User: A leucine near the C-terminus of my target, a bacterial VRR-NUC domain-containing protein, sits ringed by the side chains of a designed nanobody.

The target is: MSEKEWMAQVLQLADLLGWLCYHTHDSRRSREGFPDLVLAKAGRRTIFAELKTETGATTPAQDRWIATLRAAGDRVFVWRPADLLEVAQTLRE

The starting nanobody is: QVQLQESGGGLVQAGGSLRLTCALSERPFRILLTGWFRQPPGKEREFVASLLRSTGSTHYTDSVKGRFTISRDNAENTLYLQMNSLKTEDTAVYYCAAYFGTGSGRDEVLTYWGQGTQVTVSS

Modelled complex:
């Protein structure tokens, strides 16, 4: 499953579960390493998510963003297709 | 308690076919998302296929596209994985899984997994 297909699946699920979704369309206009998704829902803590294929690695820039956002108190995940059911559970919460 | 039971695994020659069945012990009011995962020998569990109830959308890992088909029988609460043109690299324990879109609270665990069925593809 490509990252694009994986993102489409996550976006479908997030939309179905009532989350507003933002994702980058053009990396040339985004800071290097910023998470692929920002998910928001009233009454819920915002989610930042980096999407990867089953074997894809995070880059140093992505790691820096993830660590910094977590240190600021934000929820940040790295999601792979094998995590699909855990993604659904998280979006329910 | 919801329980998932896989069946239909076994030993098959490469190029052969198997159909895996996942039966739920109860008829839950809503199953939002269903899927199949597999764990090859000595490897982590990996995604195989998913089916989203509301849209009917299906997704497959690249190595099984065009060979495997996920489906469900709404009346029987049964999930299927039709596996055609099997290869030795398809050898794994196959798990079915379900996520229910309804529950009584935010912290309620709504994901359920089967115990697995062995598929062995010989050359």

What does the interface look like?

Expert: That leucine is the target's Leu85, on a mostly helical surface that also offers Leu16 and Leu84 for packing and Gln9, Gln12, Gln89 and Arg92 for polar contacts. Every structure and binding change here is a computational prediction, unconfirmed by measurement. Numbering runs sequentially along each chain, with no antibody scheme. Substitutions are always in the nanobody, and the parent is the best design so far.

User: Take p.Leu33Tyr/p.His59Ser/p.Thr111His. The original residues rest on the target's Leu84, Gln9 and Leu85, respectively. Is this mutant likely to gain or lose affinity?

Expert: It is predicted to lose a great deal. No reliable binding pose emerges, and with these packing positions changed together, none can be singled out.

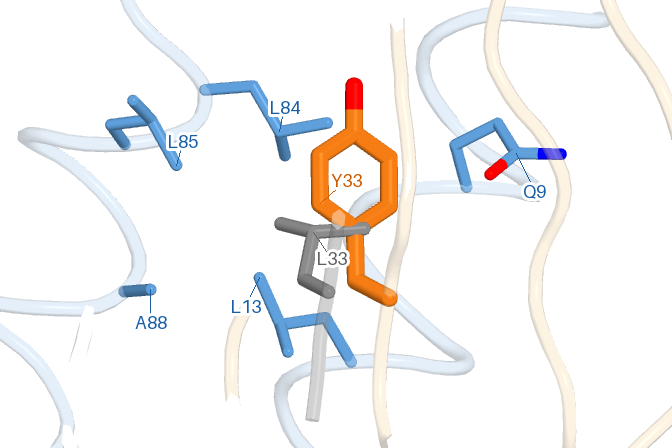
The p.Leu33Tyr site near target Leu84 and Leu85, with the old side chain gray, the new one orange and target residues blue. Dashes in these pictures mark polar contacts in a single prediction; some don't hold up in repeat predictions, and the text doesn't count them.

User: What affinity change is expected for p.Thr111Ser alone, at that CDR3 contact with target Leu85?

Expert: A large predicted decrease, with no dependable pose. Threonine's methyl group may support the packing in this parent, though the contacts cannot confirm that.

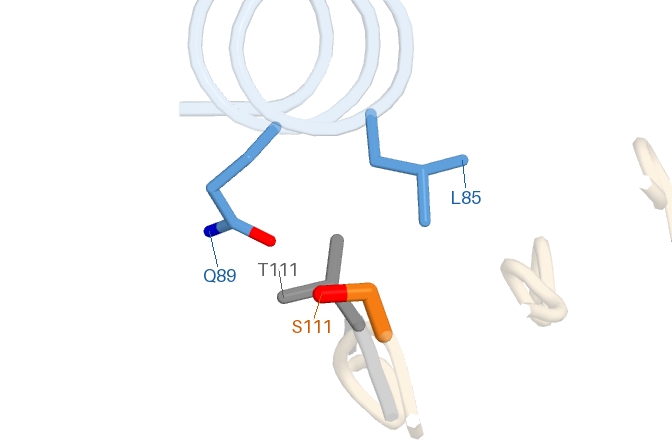
The p.Thr111Ser site beside target Leu85 and Gln89.

User: Nanobody Leu110 lies against target Arg92, and its backbone hydrogen-bonds to target Gln89. What does p.Leu110Gln do to binding?

Expert: The prediction is negative, strongly so. The mutant cannot be placed with confidence. Perhaps this version of CDR3 relies on leucine covering the arginine's aliphatic stem.

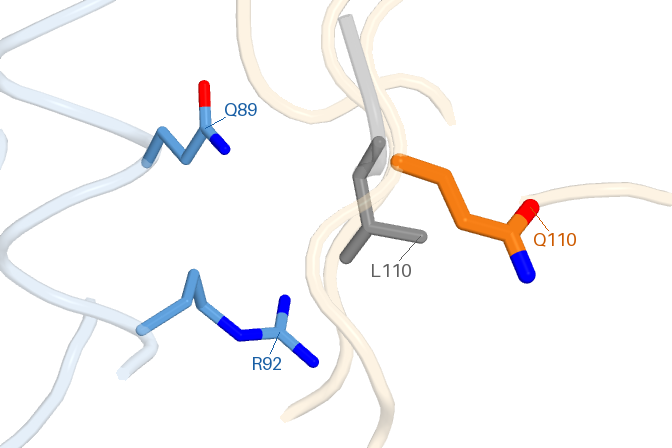
The p.Leu110Gln site with target Gln89 and Arg92.

User: Nanobody Arg106 sits near a like charge, target Arg44, while the backbones of Glu108 and Leu110 bond to target Gln89. Which is predicted to bind more tightly, p.Arg106Asn/p.Glu108Leu/p.Leu110Glu or the parent?

Expert: The parent, by a wide predicted margin. The mutant has no trustworthy pose, so any relief of charge repulsion is apparently outweighed.

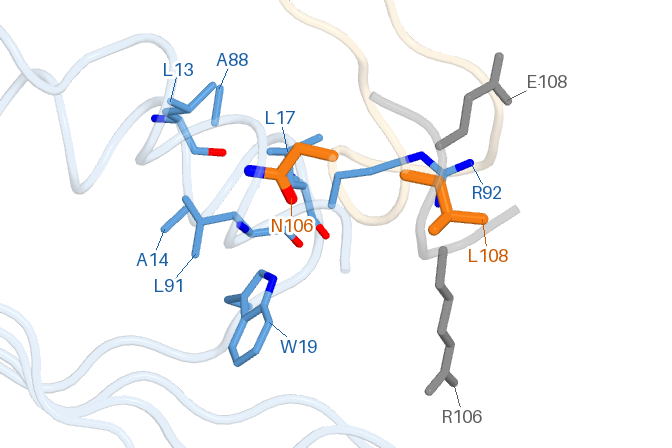
The p.Arg106Asn/p.Glu108Leu sites overlaid on the parent's pose, with target Leu17, Trp19 and Arg92.

User: Nanobody Ser104 only grazes target Arg92. Is p.Ser104Phe likely to gain or lose affinity?

Expert: A heavy loss is predicted, with no convincing placement. So slight a contact does not explain it; the ring might disturb the shape of CDR3.

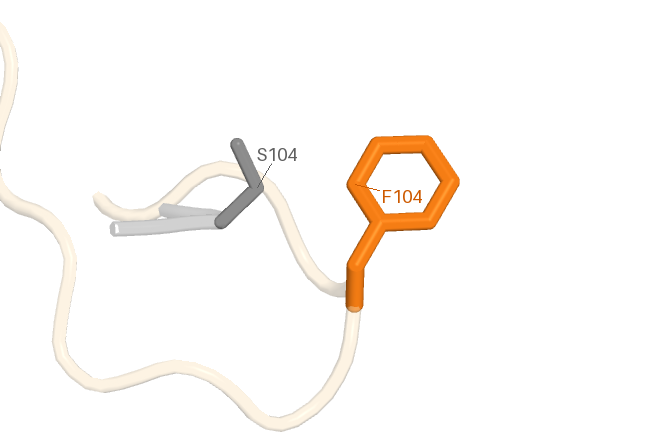
The p.Ser104Phe site overlaid on the parent's pose, with no target residue close enough to draw.

User: Nanobody Tyr99 packs against target Leu85 and Ala88 and hydrogen-bonds to the Ala88 backbone. Val109 brushes target Gln89, and Thr111 meets Leu85. What change is expected from p.Tyr99Phe/p.Val109Ala/p.Thr111Ser?

Expert: A clear predicted increase, making this the new parent. Phe99 lies against target Ala88, Gln89 and Arg92, Ala109 makes no lasting contact, and Ser111 skims Leu85 and Gln89. The backbone bonds from nanobody Gly105 and Leu110 disappear, as does the repulsion at Arg106, suggesting that CDR3 resettles. Since p.Thr111Ser fares badly alone, its effect seems to depend on its neighbours.

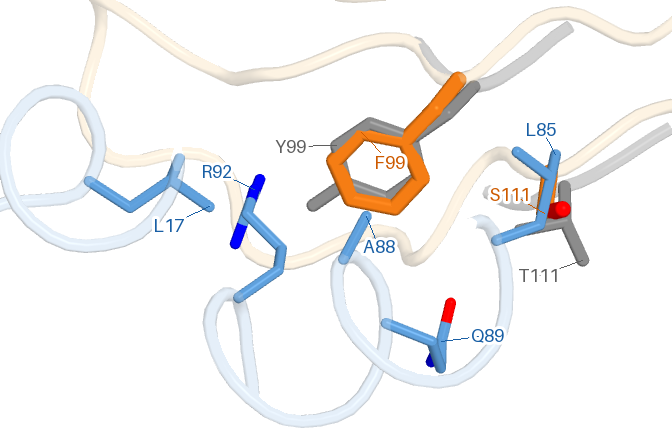
The p.Tyr99Phe/p.Thr111Ser sites among target Leu85, Ala88, Gln89 and Arg92.

User: Nanobody Ser50 hydrogen-bonds to target Gln9, Thr102 rests on target Arg92, and Asp107 has no regular partner. How does p.Ser50Leu/p.Thr102Asn/p.Asp107Thr affect binding?

Expert: Sharply negative, as modelled, and the pose is uncertain. Leucine cannot make serine's hydrogen bond, which is one possible cause among these substitutions.

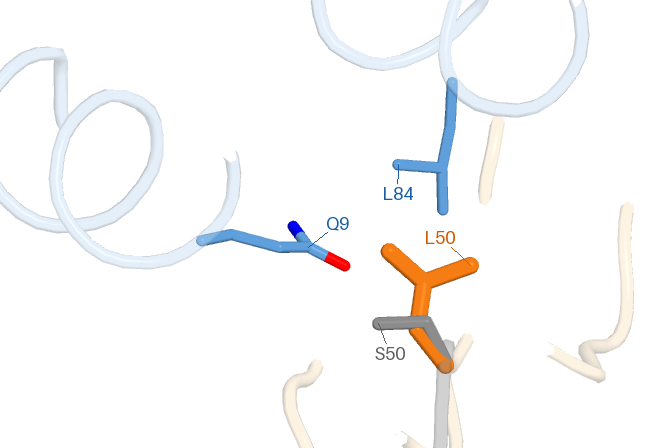
The p.Ser50Leu site overlaid on the parent's pose, near target Gln9 and Leu84.

User: Nanobody Ala109 has no persistent target contact. Which is expected to bind more tightly, p.Ala109Ile or the parent?

Expert: The parent is predicted to, by far. The mutant finds no secure pose. A bulky, branched side chain may not fit the resettled loop.

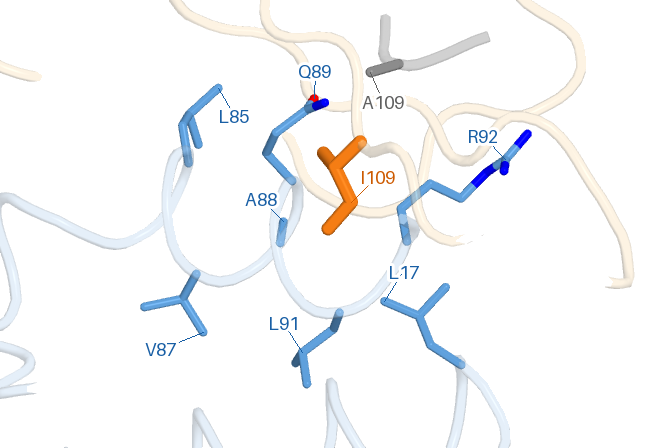
The p.Ala109Ile site overlaid on the parent's pose, near target Ala88, Gln89 and Arg92.

User: In CDR2, His59 packs against target Gln9. Is p.His59Phe likely to gain or lose affinity?

Expert: It is predicted to gain plainly, and it becomes the parent. Phe59 keeps Gln9 and also reaches target Ala8. A nonpolar ring probably covers the alanine's methyl better than imidazole does.

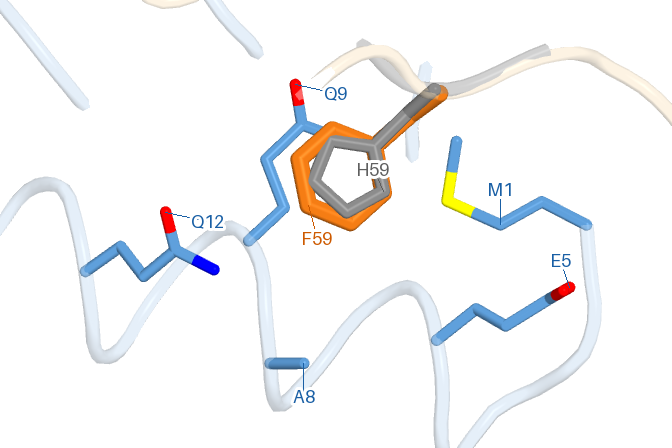
The p.His59Phe site beside target Glu5, Ala8 and Gln9.

User: Nanobody Leu32 touches target Leu13, Leu16 and Leu17; Leu52 touches target Gln12 and Leu16; Leu110 touches target Arg92. What change is expected from p.Leu32Tyr/p.Leu52Asn/p.Leu110Asp?

Expert: A steep predicted decrease, without a credible pose. Each substitution brings a polar group to a packing position, which plausibly suits the target's leucine patch poorly.

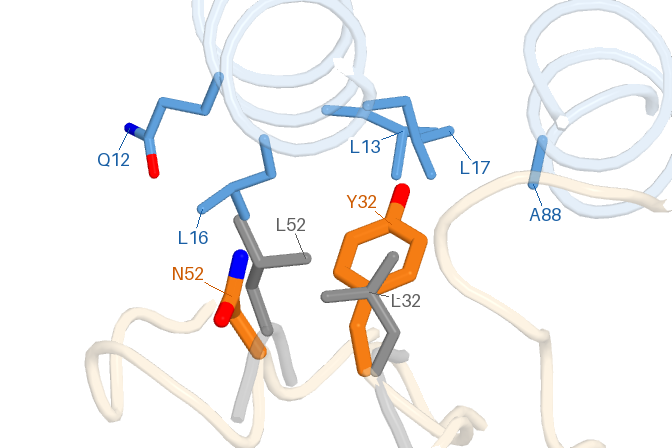
The p.Leu32Tyr/p.Leu52Asn sites overlaid on the parent's pose, with target Gln12, Leu13, Leu16 and Leu17.

User: Consider p.Leu32Tyr/p.Phe59Met/p.Phe99Tyr. Leu32 sits on that patch, Phe59 on target Ala8 and Gln9, and Phe99 on target Leu85, Ala88, Gln89 and Arg92. The effect on binding?

Expert: Negative, and the predicted drop is large. Tyr32 retains only Leu16, Met59 lies on target Met1, Trp6 and Gln9, and Tyr99 meets Leu17, Ala88 and Arg92. Nanobody Asp107 gains a backbone bond to Arg92, but Ser50 loses its bond to Gln9, Phe47 leaves Leu84, and Leu52 leaves Leu16. Such scattered losses suggest that the whole nanobody sits less snugly.

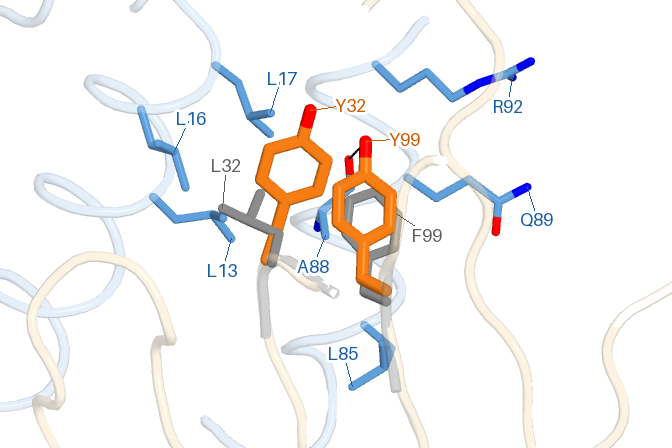
The p.Leu32Tyr/p.Phe99Tyr sites with target Leu16, Leu17, Ala88 and Arg92.

User: Nanobody Ser111 now rests on target Leu85. Which has the tighter predicted binding, p.Ser111Pro or the parent?

Expert: Neither; their predicted binding looks equivalent, so the parent stays. Pro111 still meets Leu85. Nanobody Leu33 replaces Phe99 on that leucine, and Ala109 replaces Leu110 on target Arg92, so the exchanges seem to cancel.

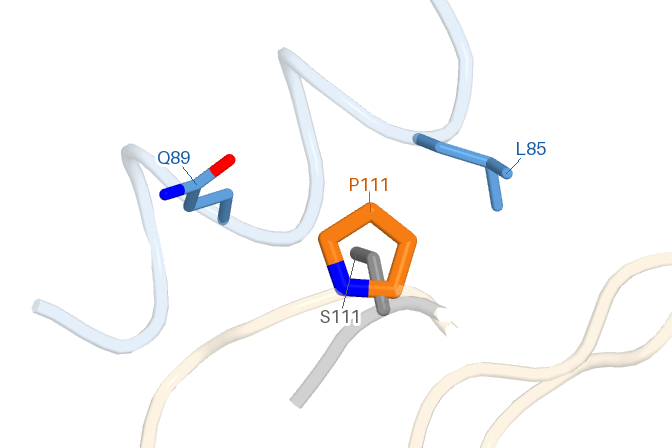
The p.Ser111Pro site beside target Leu85 and Gln89.

User: Nanobody Leu32 covers the leucine patch, Ser50 bonds to target Gln9, and Phe59 covers target Ala8 and Gln9. Is p.Leu32Trp/p.Ser50Asn/p.Phe59Tyr likely to gain or lose affinity?

Expert: A major loss is predicted, with the docking unresolved. Every replacement is larger, so crowding is a reasonable guess.

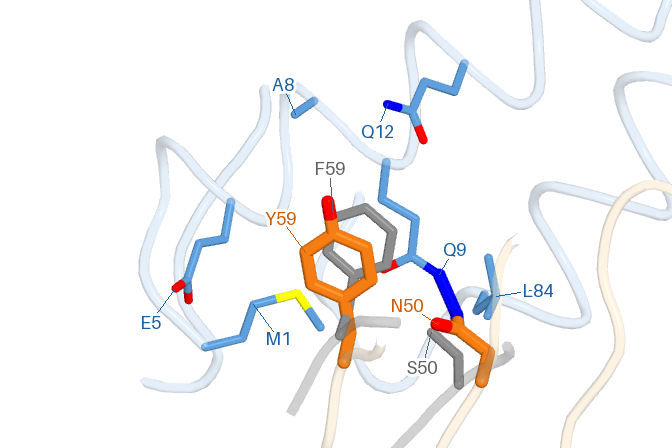
The p.Ser50Asn/p.Phe59Tyr sites around target Ala8, Gln9 and Gln12.

User: What change is expected from p.Leu52Tyr/p.Phe99Pro/p.Ser111Asp? Leu52 contacts target Gln12 and Leu16, Phe99 spans target Leu85 to Arg92, and Ser111 touches Leu85.

Expert: A large computed decrease, leaving no reliable pose. Proline removes a broad ring and aspartate puts a charge beside a leucine; either could hurt, and tyrosine's part is unknown.

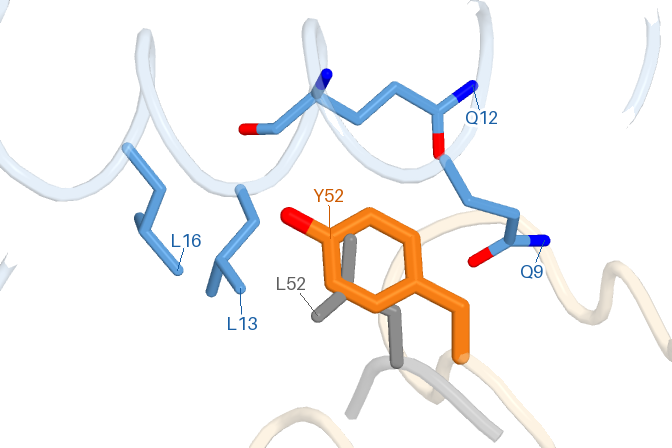
The p.Leu52Tyr site with target Gln9, Gln12, Leu13 and Leu16.

User: What does p.Leu52Phe do to binding, at that same contact with target Gln12 and Leu16?

Expert: The prediction is neutral, and the parent is kept. Phe52 holds both contacts and adds target Gln9 and Leu13. The ring appears to fit, but touching more residues need not improve predicted binding.

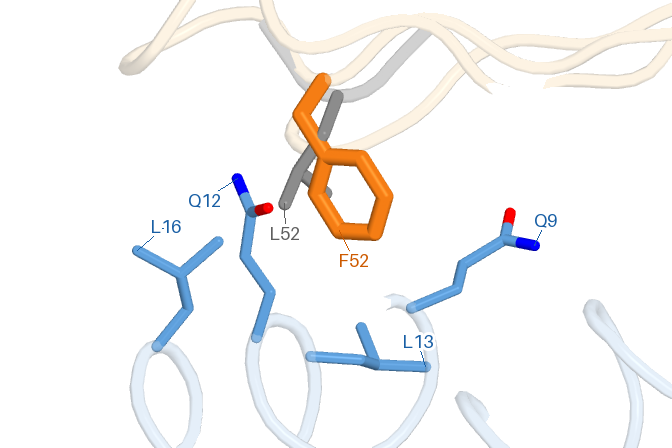
The p.Leu52Phe site with target Gln9, Gln12, Leu13 and Leu16.

User: Which is predicted to bind more tightly, p.Leu52Phe/p.Phe59His/p.Phe99Tyr or the parent? Leu52 meets target Gln12 and Leu16, Phe59 meets Ala8 and Gln9, and Phe99 lies along the Leu85 helix.

Expert: The parent is plainly ahead in the prediction. Phe52 packs as it does alone. His59 gives up Ala8 and hydrogen-bonds to Gln12, while Tyr99 bonds to the target's Ala88 backbone but leaves Gln89 and Arg92. As p.Leu52Phe alone is neutral, the reversions are the likelier cause, suggesting that these hydrogen bonds do not repay the lost packing.

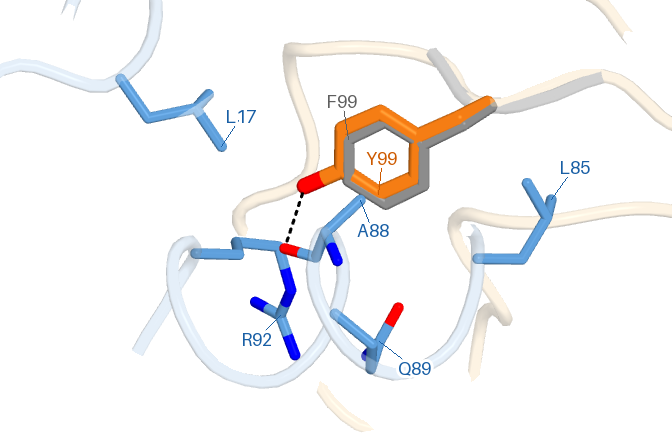
The p.Phe99Tyr site among target Leu85, Ala88, Gln89 and Arg92.

User: Nanobody Leu52 rests on target Gln12 and Leu16, Arg106 has no stable target contact, and Leu110 lies on target Arg92. Is p.Leu52Phe/p.Arg106Val/p.Leu110Gln likely to gain or lose affinity?

Expert: A clear gain is predicted, and this becomes the parent. Phe52 covers target Gln9, Gln12 and Leu13, Val106 has no steady partner, and Gln110 just brushes Gln89 and Arg92. Nanobody Ala109 gains a backbone bond to Arg92, and Ser111 bonds to the Leu85 backbone. Phe99 leaves Leu85 and Gln89 and takes over target Leu17 from Leu32. The benefit may come from CDR3 shifting, though no single substitution can be credited. Notably, p.Leu110Gln is costly in the starting design yet accommodated here.

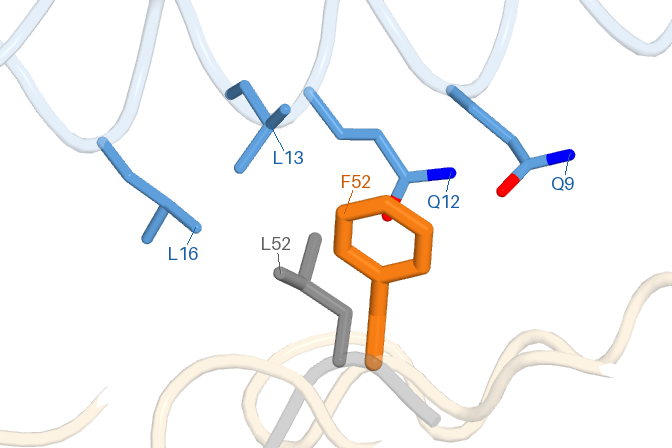
The p.Leu52Phe site against target Gln9, Gln12, Leu13 and Leu16.

User: Nanobody Leu32 packs against target Leu16, Ala98 grazes target Leu85, and the Ala109 backbone bonds to target Arg92. What change is expected from p.Leu32Phe/p.Ala98Leu/p.Ala109Gly?

Expert: A plain predicted decrease, so the parent stays. Each new residue keeps its predecessor's contact, and nanobody Asp107 even gains a salt bridge to target Lys41. The contacts leave the loss unexplained; glycine might loosen the loop, or the larger side chains might strain it.

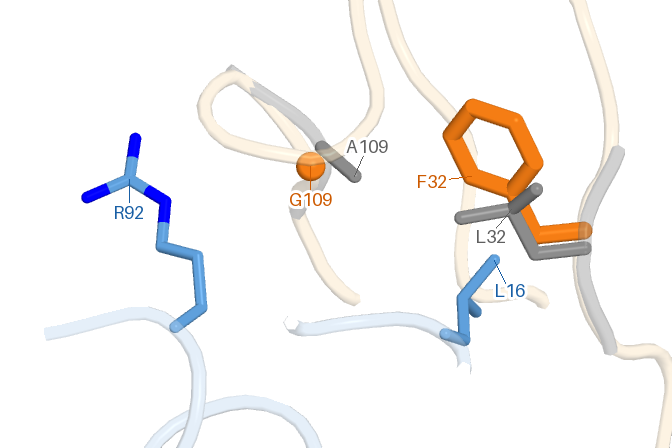
The p.Leu32Phe/p.Ala109Gly sites with target Leu16 and Arg92.

User: Which design comes out best overall?

Expert: The one carrying p.Leu52Phe/p.His59Phe/p.Tyr99Phe/p.Arg106Val/p.Val109Ala/p.Leu110Gln/p.Thr111Ser. It has a confidently modelled interface and is predicted to bind far better than the start.

Its sequence is: QVQLQESGGGLVQAGGSLRLTCALSERPFRILLTGWFRQPPGKEREFVASLFRSTGSTFYTDSVKGRFTISRDNAENTLYLQMNSLKTEDTAVYYCAAFFGTGSGVDEAQSYWGQGTQVTVSS

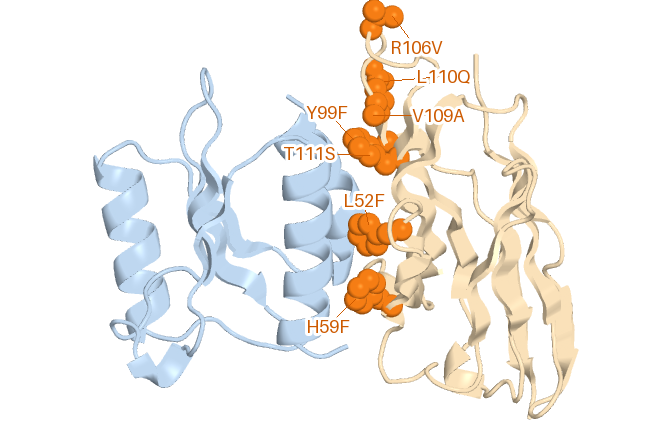
The whole final complex, with the target pale blue, the nanobody pale orange and the side chains that differ from the start as orange spheres.

User: What does this target want from a binder?

Expert: The predictions favor nonpolar cover on its helices, edged by polar contacts. Nanobody Phe37, Ala97 and Trp113 surround target Leu85, Leu33 and Phe47 cover Leu84, and Leu32 meets Leu16. Phenylalanine is favored at nanobody position 59, over target Ala8 and Gln9, where a single substitution isolates the gain. It also appears suited to position 99, over Ala88 and Arg92, while 52 accepts leucine or phenylalanine.

Small polar side chains serve at Ser50, Thr55 and Ser111, bonding to target Gln9, Gln12 and Gln89, respectively. Nanobody Arg45, Lys65 and Glu108 form salt bridges with target Glu86, Glu5 and Arg92, in that order.

The predictions disfavor added bulk at nanobody positions 104 and 109. Larger residues at 32 and 50 also accompany losses, though only in combination with other changes. Avoid trading aromatic packing for a hydrogen bond, and judge CDR3 substitutions together, since one that is costly alone can belong to a better combination.